The target is the bacterial ribonuclease VapC: MIVLDTSVISEIFRPSPEPRVVEWLVSLTGDVAITSIALAELLAGVRRLPDGRRKDELAQRIGEAIAPYRGSRSVLAFDDDAAERYAEVLVSREAAGAPVGTAEAQIAAICLAHGATCATRNVKDFQHTGVELVDPWKGDA

The starting binder is a nanobody, numbered sequentially along its chain: DVQLVESGGGLVQPGGSLRLSCAASESSIFGFLAAWYRQGPGEQRELVAVIFIGGSTYYADSVKGRFTISRDNAKNMVYLLMSNLRPEDTAVYYCNRGASSPWGQGTQVTVSS

Folding the sequences together gives this model.
């Protein structure tokens, strides 16, 4: 299972997504999911846009994208299993001297609860969490 | 576990149009994304177009503005509308949800006067 964080999800909603990221996405072999945390960040980001057509269109596209998968295994909740992994993530990051942000810790915990790899542009934000990481932008320039 | 069947190819004159279809045996096959690829004579298979969950699309530069990918979730279908076709668009066209999925037989598109 591959979990896409906010940075990767945002890319597929851009007018011209990075070709390397598109090529990586089409190469995926397993189930693809997002976390409710990453979805919340995406929706919050849209709400911060100036009122207008762009904001309205993005909100509609995101709503249409998630509607078939609401309450499914494609949108992963922060549940009691994730809460147990979250405690482990916080302690591990503190022991490494690398405090983790709340959103990143919750995403990492959800990924660990599902045995999932986290795809993110921000690999440093997830170091020492125990989550397997991939950066879709990484490749020849 | 899932079969993809391409159809709609044929012989067409330069400037012509074709609509390719991709049928899946199960409704979940086009969950996150669906894609069209093509392979010309002696060439490597190349990505042509992608449609993501929520309807966002991506096109190779060589086809941008001429090709349109779409999906019909109710019919479990993905389409590629090809307009203003050129001889260099001659290829076998394949649909897939990713490079690791088994390739179908494809559908031949030949653009020739």
């Amino acid at each position: 299972m591959i979990v896409l964080d906010t940075s990767v999800i945002s890319e597929i909603f851009r007018p011209s997504p990075e070709p390397r990221v598109v090529e990586w996405l089409v190469s995926l072999t397993g189930d693809v999911a997002i976390t409710s945390i990453a979805l919340a960040e995406l929706l919050a980001g849209v709400r911060r846009l100036p009122d207008g057509r762009r904001k309205d269109e993005l909100a509609q596209r995101i709503g249409e994208a998630i509607a078939p998968y609401r309450g499914s295994r494609s949108v992963l909740a922060f549940d009691d299993d994730a809460a147990e992994r979250y405690a482990e993530v916080l302690v591990s990051r503190e022991a490494a001297g690398a405090p983790v942000g709340t959103a990143e810790a919750q995403i990492a915990a959800i990924c660990l609860a599902h045995g999932a790899t986290c795809a993110t542009r921000n690999v440093k934000d997830f170091q020492h969490t125990g989550v397997e990481l991939v950066d879709p932008w990484k490749g020849d320039a | 576990d899932v079969q993809l069947v391409e159809s709609g190819g044929g012989l067409v004159q330069p400037g012509g149009s074709l609509r390719l279809s991709c049928a899946a045996s199960e409704s979940s096959i086009f969950g996150f994304l669906a894609a069209w690829y093509r392979q010309g004579p002696g060439e490597q298979r190349e990505l042509v177009a992608v449609i993501f969950i929520g309807g966002s699309t991506y096109y190779a530069d060589s086809v941008k503005g001429r090709f349109t990918i779409s999906r019909d979730n109710a019919k479990n279908m993905v389409y590629l509308l090809m307009s203003n076709l050129r001889p260099e668009d001659t290829a076998v066209y394949y649909c897939n949800r990713g490079a690791s999925s088994p390739w179908g037989q494809g559908t031949q598109v030949t653009v020739s006067s």

Every structure and every change in binding described here is computed, and none is measured.

We begin with L33V. In CDR1, the binder's L33 rests against L25 and V26 on a target helix. By the prediction, L33V probably impairs binding, so we keep leucine. No reliable complex emerges, but valine may be too short to reach that surface.

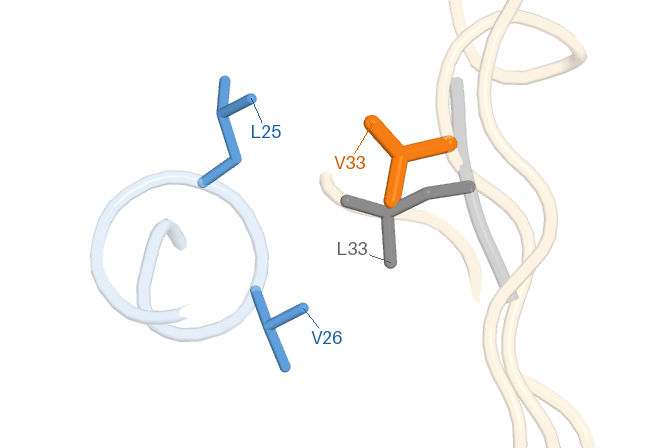
L33V, with the old side chain in gray, the new one in orange and target residues L25 and V26 in blue. Throughout, dashed lines are the polar contacts of just the one model drawn; the description keeps to bonds found in a majority of the models.

Next is F52K+G54S+G98I. In CDR2, F52 lies against the target's I12, V22 and L25, and G54 grazes its R61, E64 and A65. In CDR3, G98 just brushes target V26. If these mutations are applied, binding is expected to go down, and we leave them behind. The mutant cannot be placed with confidence. Burying a charged lysine is a plausible cause, though we cannot separate the three changes.

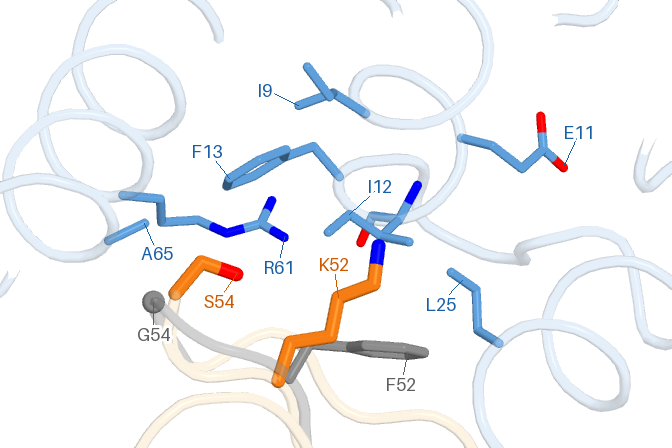
F52K+G54S laid onto the earlier design's pose, near target residues including I12, F13, L25 and R61.

Now S56F. The binder's S56, in CDR2, hydrogen bonds to the target's R61 and to the backbone of its I12. For S56F, the predicted consequence is that binding improves. The ring gives up those bonds and nestles among target I12, F13, L58 and R61, while the binder's G55 backbone picks up a bond to R61. Covering this greasy patch is probably worth more than serine's polar contacts. F56 joins the working design.

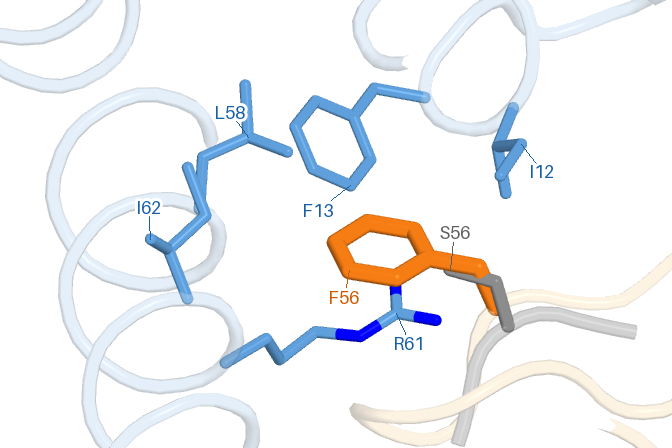
S56F among target residues I12, F13, L58, R61 and I62.

F32Y adds a hydroxyl to a CDR1 ring that touches the target's L4, I12 and L25. The F32Y mutant is predicted to bind worse, and we set it aside. The tyrosine contacts target L25 and V32 and bonds to the L25 backbone, and binder K64 gains a bond to target S16. But the rings at binder positions 32 and 56 both lose target I12, suggesting that accommodating the hydroxyl here costs hydrophobic packing.

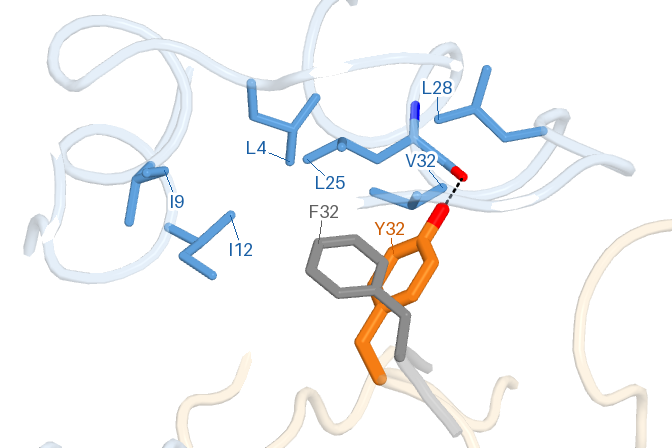
F32Y with target residues including L4, I12, L25 and V32.

Over in CDR3, S100N replaces a serine that leans on the target's T29. It seems that S100N, placed in the working design, is inconsequential for predicted binding, so serine stays. Asparagine keeps the T29 contact and adds a hydrogen bond to the backbone of target S27. That bond may only repay the cost of taking the amide away from water.

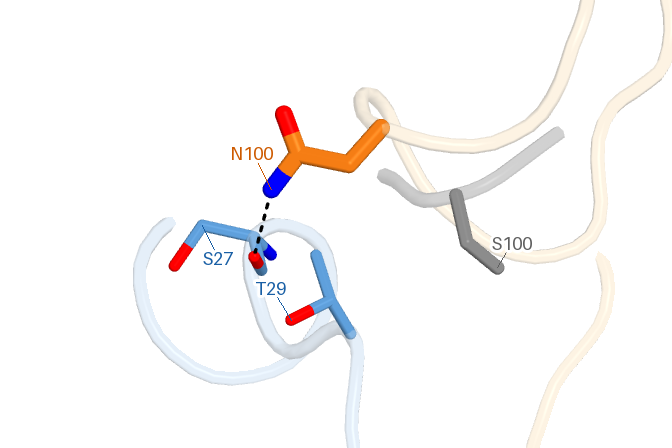
S100N beside target residues S27 and T29.

F52E puts an acid in place of the ring that meets target I12, V22 and L25. So here's the deal with this mutant: it is predicted to bind far worse, and we keep F52. There is no trustworthy structure to inspect, but glutamate would remove a broad nonpolar surface and bring a charge to side chains that cannot compensate for it.

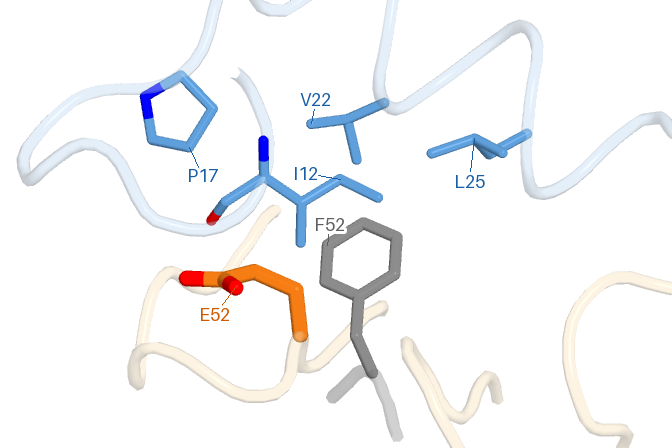
F52E with target residues I12, P17, V22 and L25.

L33K swaps the leucine lying on target L25 and V26 for a longer, positively charged side chain. L33K probably impairs binding, and the computed loss is large, so leucine remains. Lysine bonds to the backbone of target L28, and the binder shifts. Despite some new contacts, its F52 leaves target I12 and V22, and its G55 lets go of target R61. Taken with valine, this suggests that position 33 needs both reach and nonpolar character.

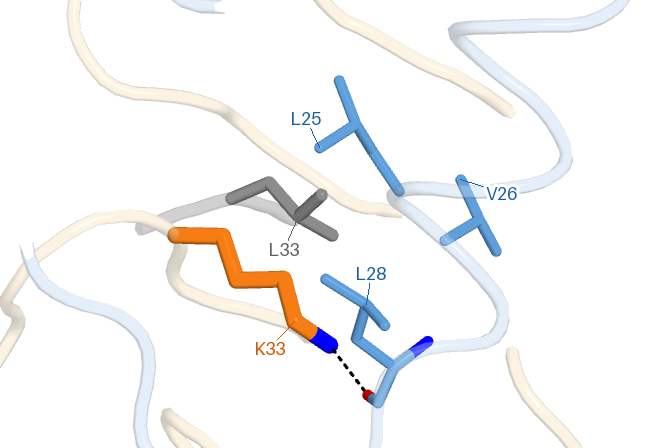
L33K near target residues L25, V26 and L28.

G98S gives a side chain to the CDR3 glycine that only skims target V26 and L28. If G98S is applied, predicted binding goes up. Serine hydrogen bonds to the backbones of both residues, and binder S100 now bonds to the backbone of target S27, although binder G54 and A99 lose contacts with target R61 and S27, respectively. The target helix ends here, which likely leaves backbone groups available to a small hydroxyl. We carry S98 forward alongside F56.

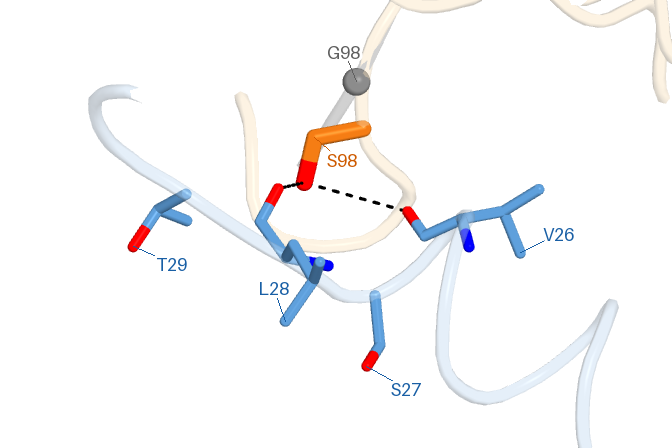
G98S with target residues V26, S27, L28 and T29.

Consider F32M+F56K+S100H. The binder's F32 touches target L4, I12, L25 and V32, its F56 covers target I12, F13, L58 and R61, and its S100 bonds to the target's S27 backbone. For this combination, the modelled result is that binding worsens sharply, and the working design stands. No dependable pose is found. Losing two aromatic rings could account for that, but no single mutation can take the blame.

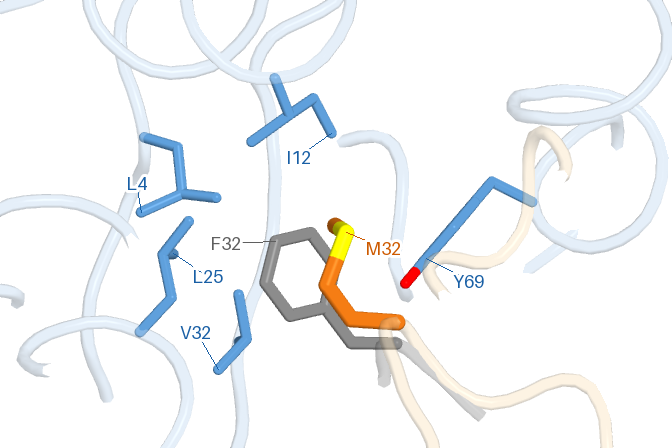
F32M with target residues L4, I12, L25, V32 and Y69.

I53A trims a CDR2 isoleucine that sits against the target's A65 and Y69. The I53A mutant is predicted to bind far worse, so we do not take it. The binder slides: A53 meets target F13, binder F32 moves from target L25 and V32 to A65 and Y69, and binder G55 loses its bond to target R61. Apparently the phenylalanine moves toward the vacated surface and takes the binder with it.

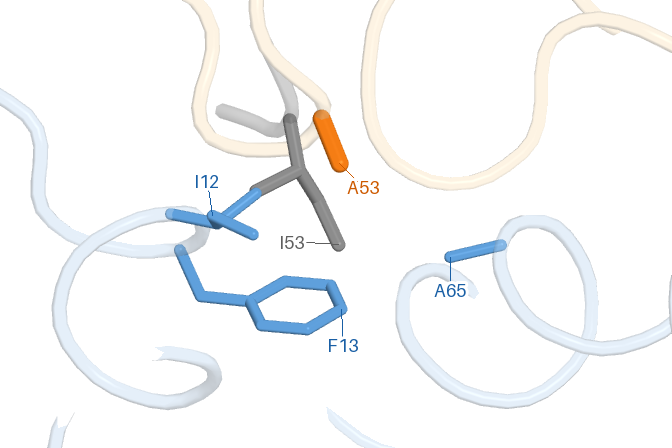
I53A, with the old binder laid onto the new pose, near target residues I12, F13 and A65.

I53L changes the branching of that same isoleucine on target A65 and Y69. It seems that I53L leaves predicted binding about where it was, and isoleucine stays. Leucine touches the same pair, while binder G54 gains a bond to target R61 and binder F52 loses target V22. Similar nonpolar bulk presumably does a similar job.

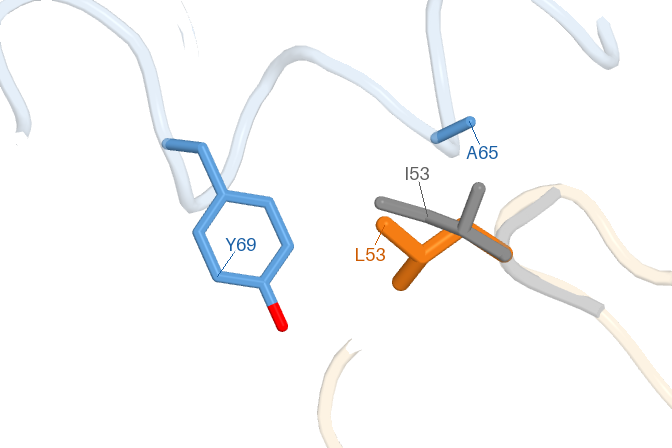
I53L beside target residues A65 and Y69.

Now take F32Y+I53A+S100N. In the working design, F32 contacts target L4, I12, L25 and V32, I53 contacts target A65 and Y69, and S100 bonds to the target's S27 backbone. So here's the deal with this mutant: it is predicted to bind better, and all three mutations enter the working design.

Y32 takes up a different site, lying against target P68 and Y69 and hydrogen bonding to S72. Binder A53 fits against target A65 and P68, and binder N100 keeps the S27 bond while touching target T29. Nearby contacts adjust too, with binder F56 reaching target I62 and binder L33 losing target L25. None of these mutations helped alone in the designs where we saw them. A reasonable reading is that alanine makes room by target Y69 and tyrosine fills it, anchored by its hydroxyl, but this mutant alone cannot divide the credit.

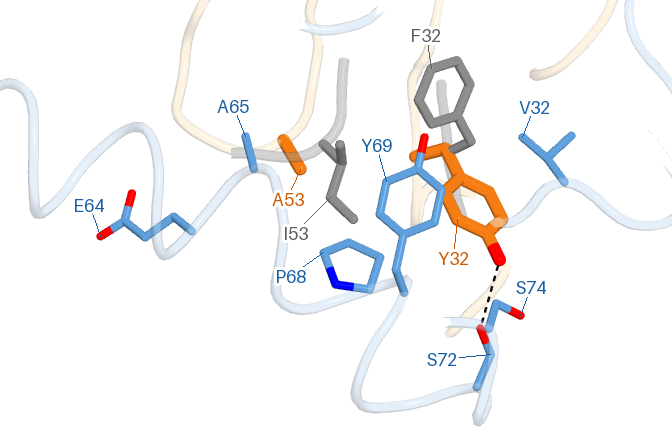
F32Y+I53A with target residues including A65, P68, Y69 and S72.

F52Y adds a hydroxyl to the ring now resting on target I12 and L25. By the prediction, F52Y probably impairs binding severely, so phenylalanine stays. We get no convincing complex, but this nonpolar site may offer the hydroxyl neither room nor a partner.

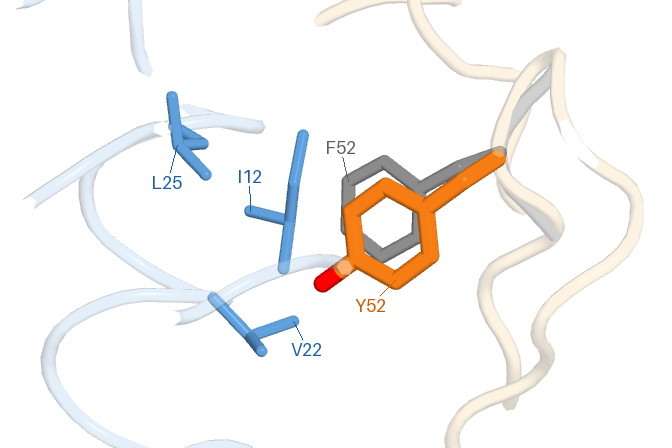
F52Y near target residues I12, V22 and L25.

G31Y+F52Y+A53R enlarges three binder residues: G31, which grazes target P68, F52, on target I12 and L25, and A53, on target A65 and P68. If these are applied, binding is expected to fall steeply, and we adopt none. The pose is too uncertain to interpret. F52Y was damaging by itself and may suffice, so we learn little about the other two.

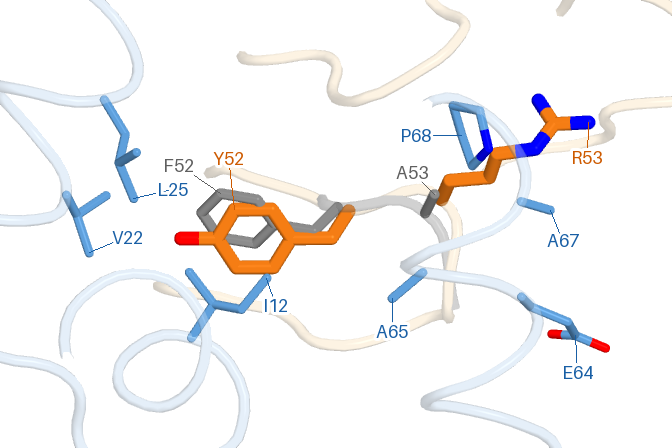
F52Y+A53R laid onto the earlier design's pose, near target residues including I12, L25, A65 and P68.

Y32F removes the hydroxyl from the tyrosine that touches target P68 and Y69 and bonds to S72. For Y32F, the computed consequence is that binding worsens greatly, so we keep tyrosine. The binder adopts a different pose, with the ring among target I9, I12, F13, I34, A65, I66 and Y69. This echoes I53A alone: with alanine at binder position 53, the hydroxyl appears necessary to hold the ring in place.

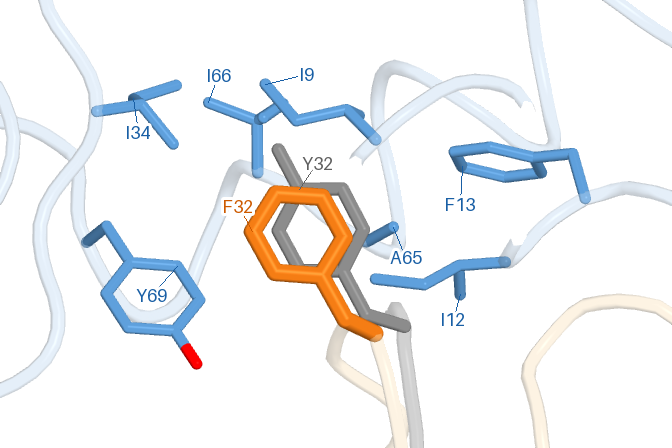
Y32F, with the old binder laid onto the new pose, among target residues including I12, F13, A65 and Y69.

The best design overall is therefore F32Y+I53A+S56F+G98S+S100N, with a confidently modelled interface and far better predicted binding than the start.

Here is its sequence: DVQLVESGGGLVQPGGSLRLSCAASESSIFGYLAAWYRQGPGEQRELVAVIFAGGFTYYADSVKGRFTISRDNAKNMVYLLMSNLRPEDTAVYYCNRSANSPWGQGTQVTVSS

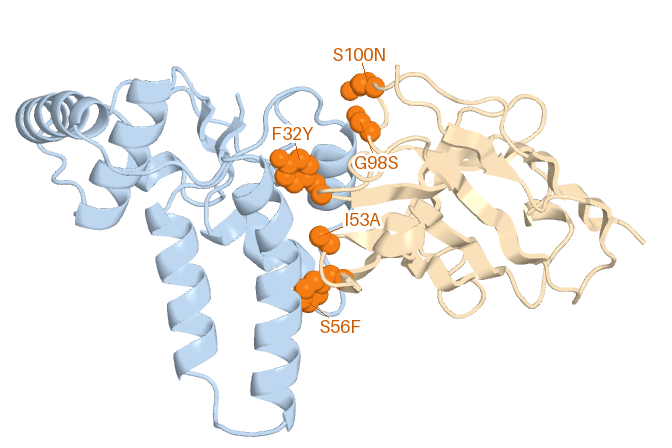
The whole final complex, with the target in pale blue, the binder in pale orange and side chains that differ from the start as orange spheres.

So what does VapC want from a binder? The predictions favor a hydrophobic center: phenylalanine at binder position 52 against target I12 and L25, phenylalanine at 56 over the patch around target F13 and L58, and leucine at 33 on target V26. Around it, they favor hydrogen bonds, from serine at 98 to the target backbone at V26 and L28, and from the backbones of binder G54 and G55 to target R61. Position 100 accepts serine or asparagine.

Binder positions 32 and 53 are best chosen together. Phenylalanine at 32 goes with isoleucine or leucine at 53, while the best predicted design pairs tyrosine with alanine and reaches target S72. The things to avoid, by these predictions, are a charge or a hydroxyl at 52, a shorter or charged side chain at 33, and either half of the tyrosine and alanine pair without the other.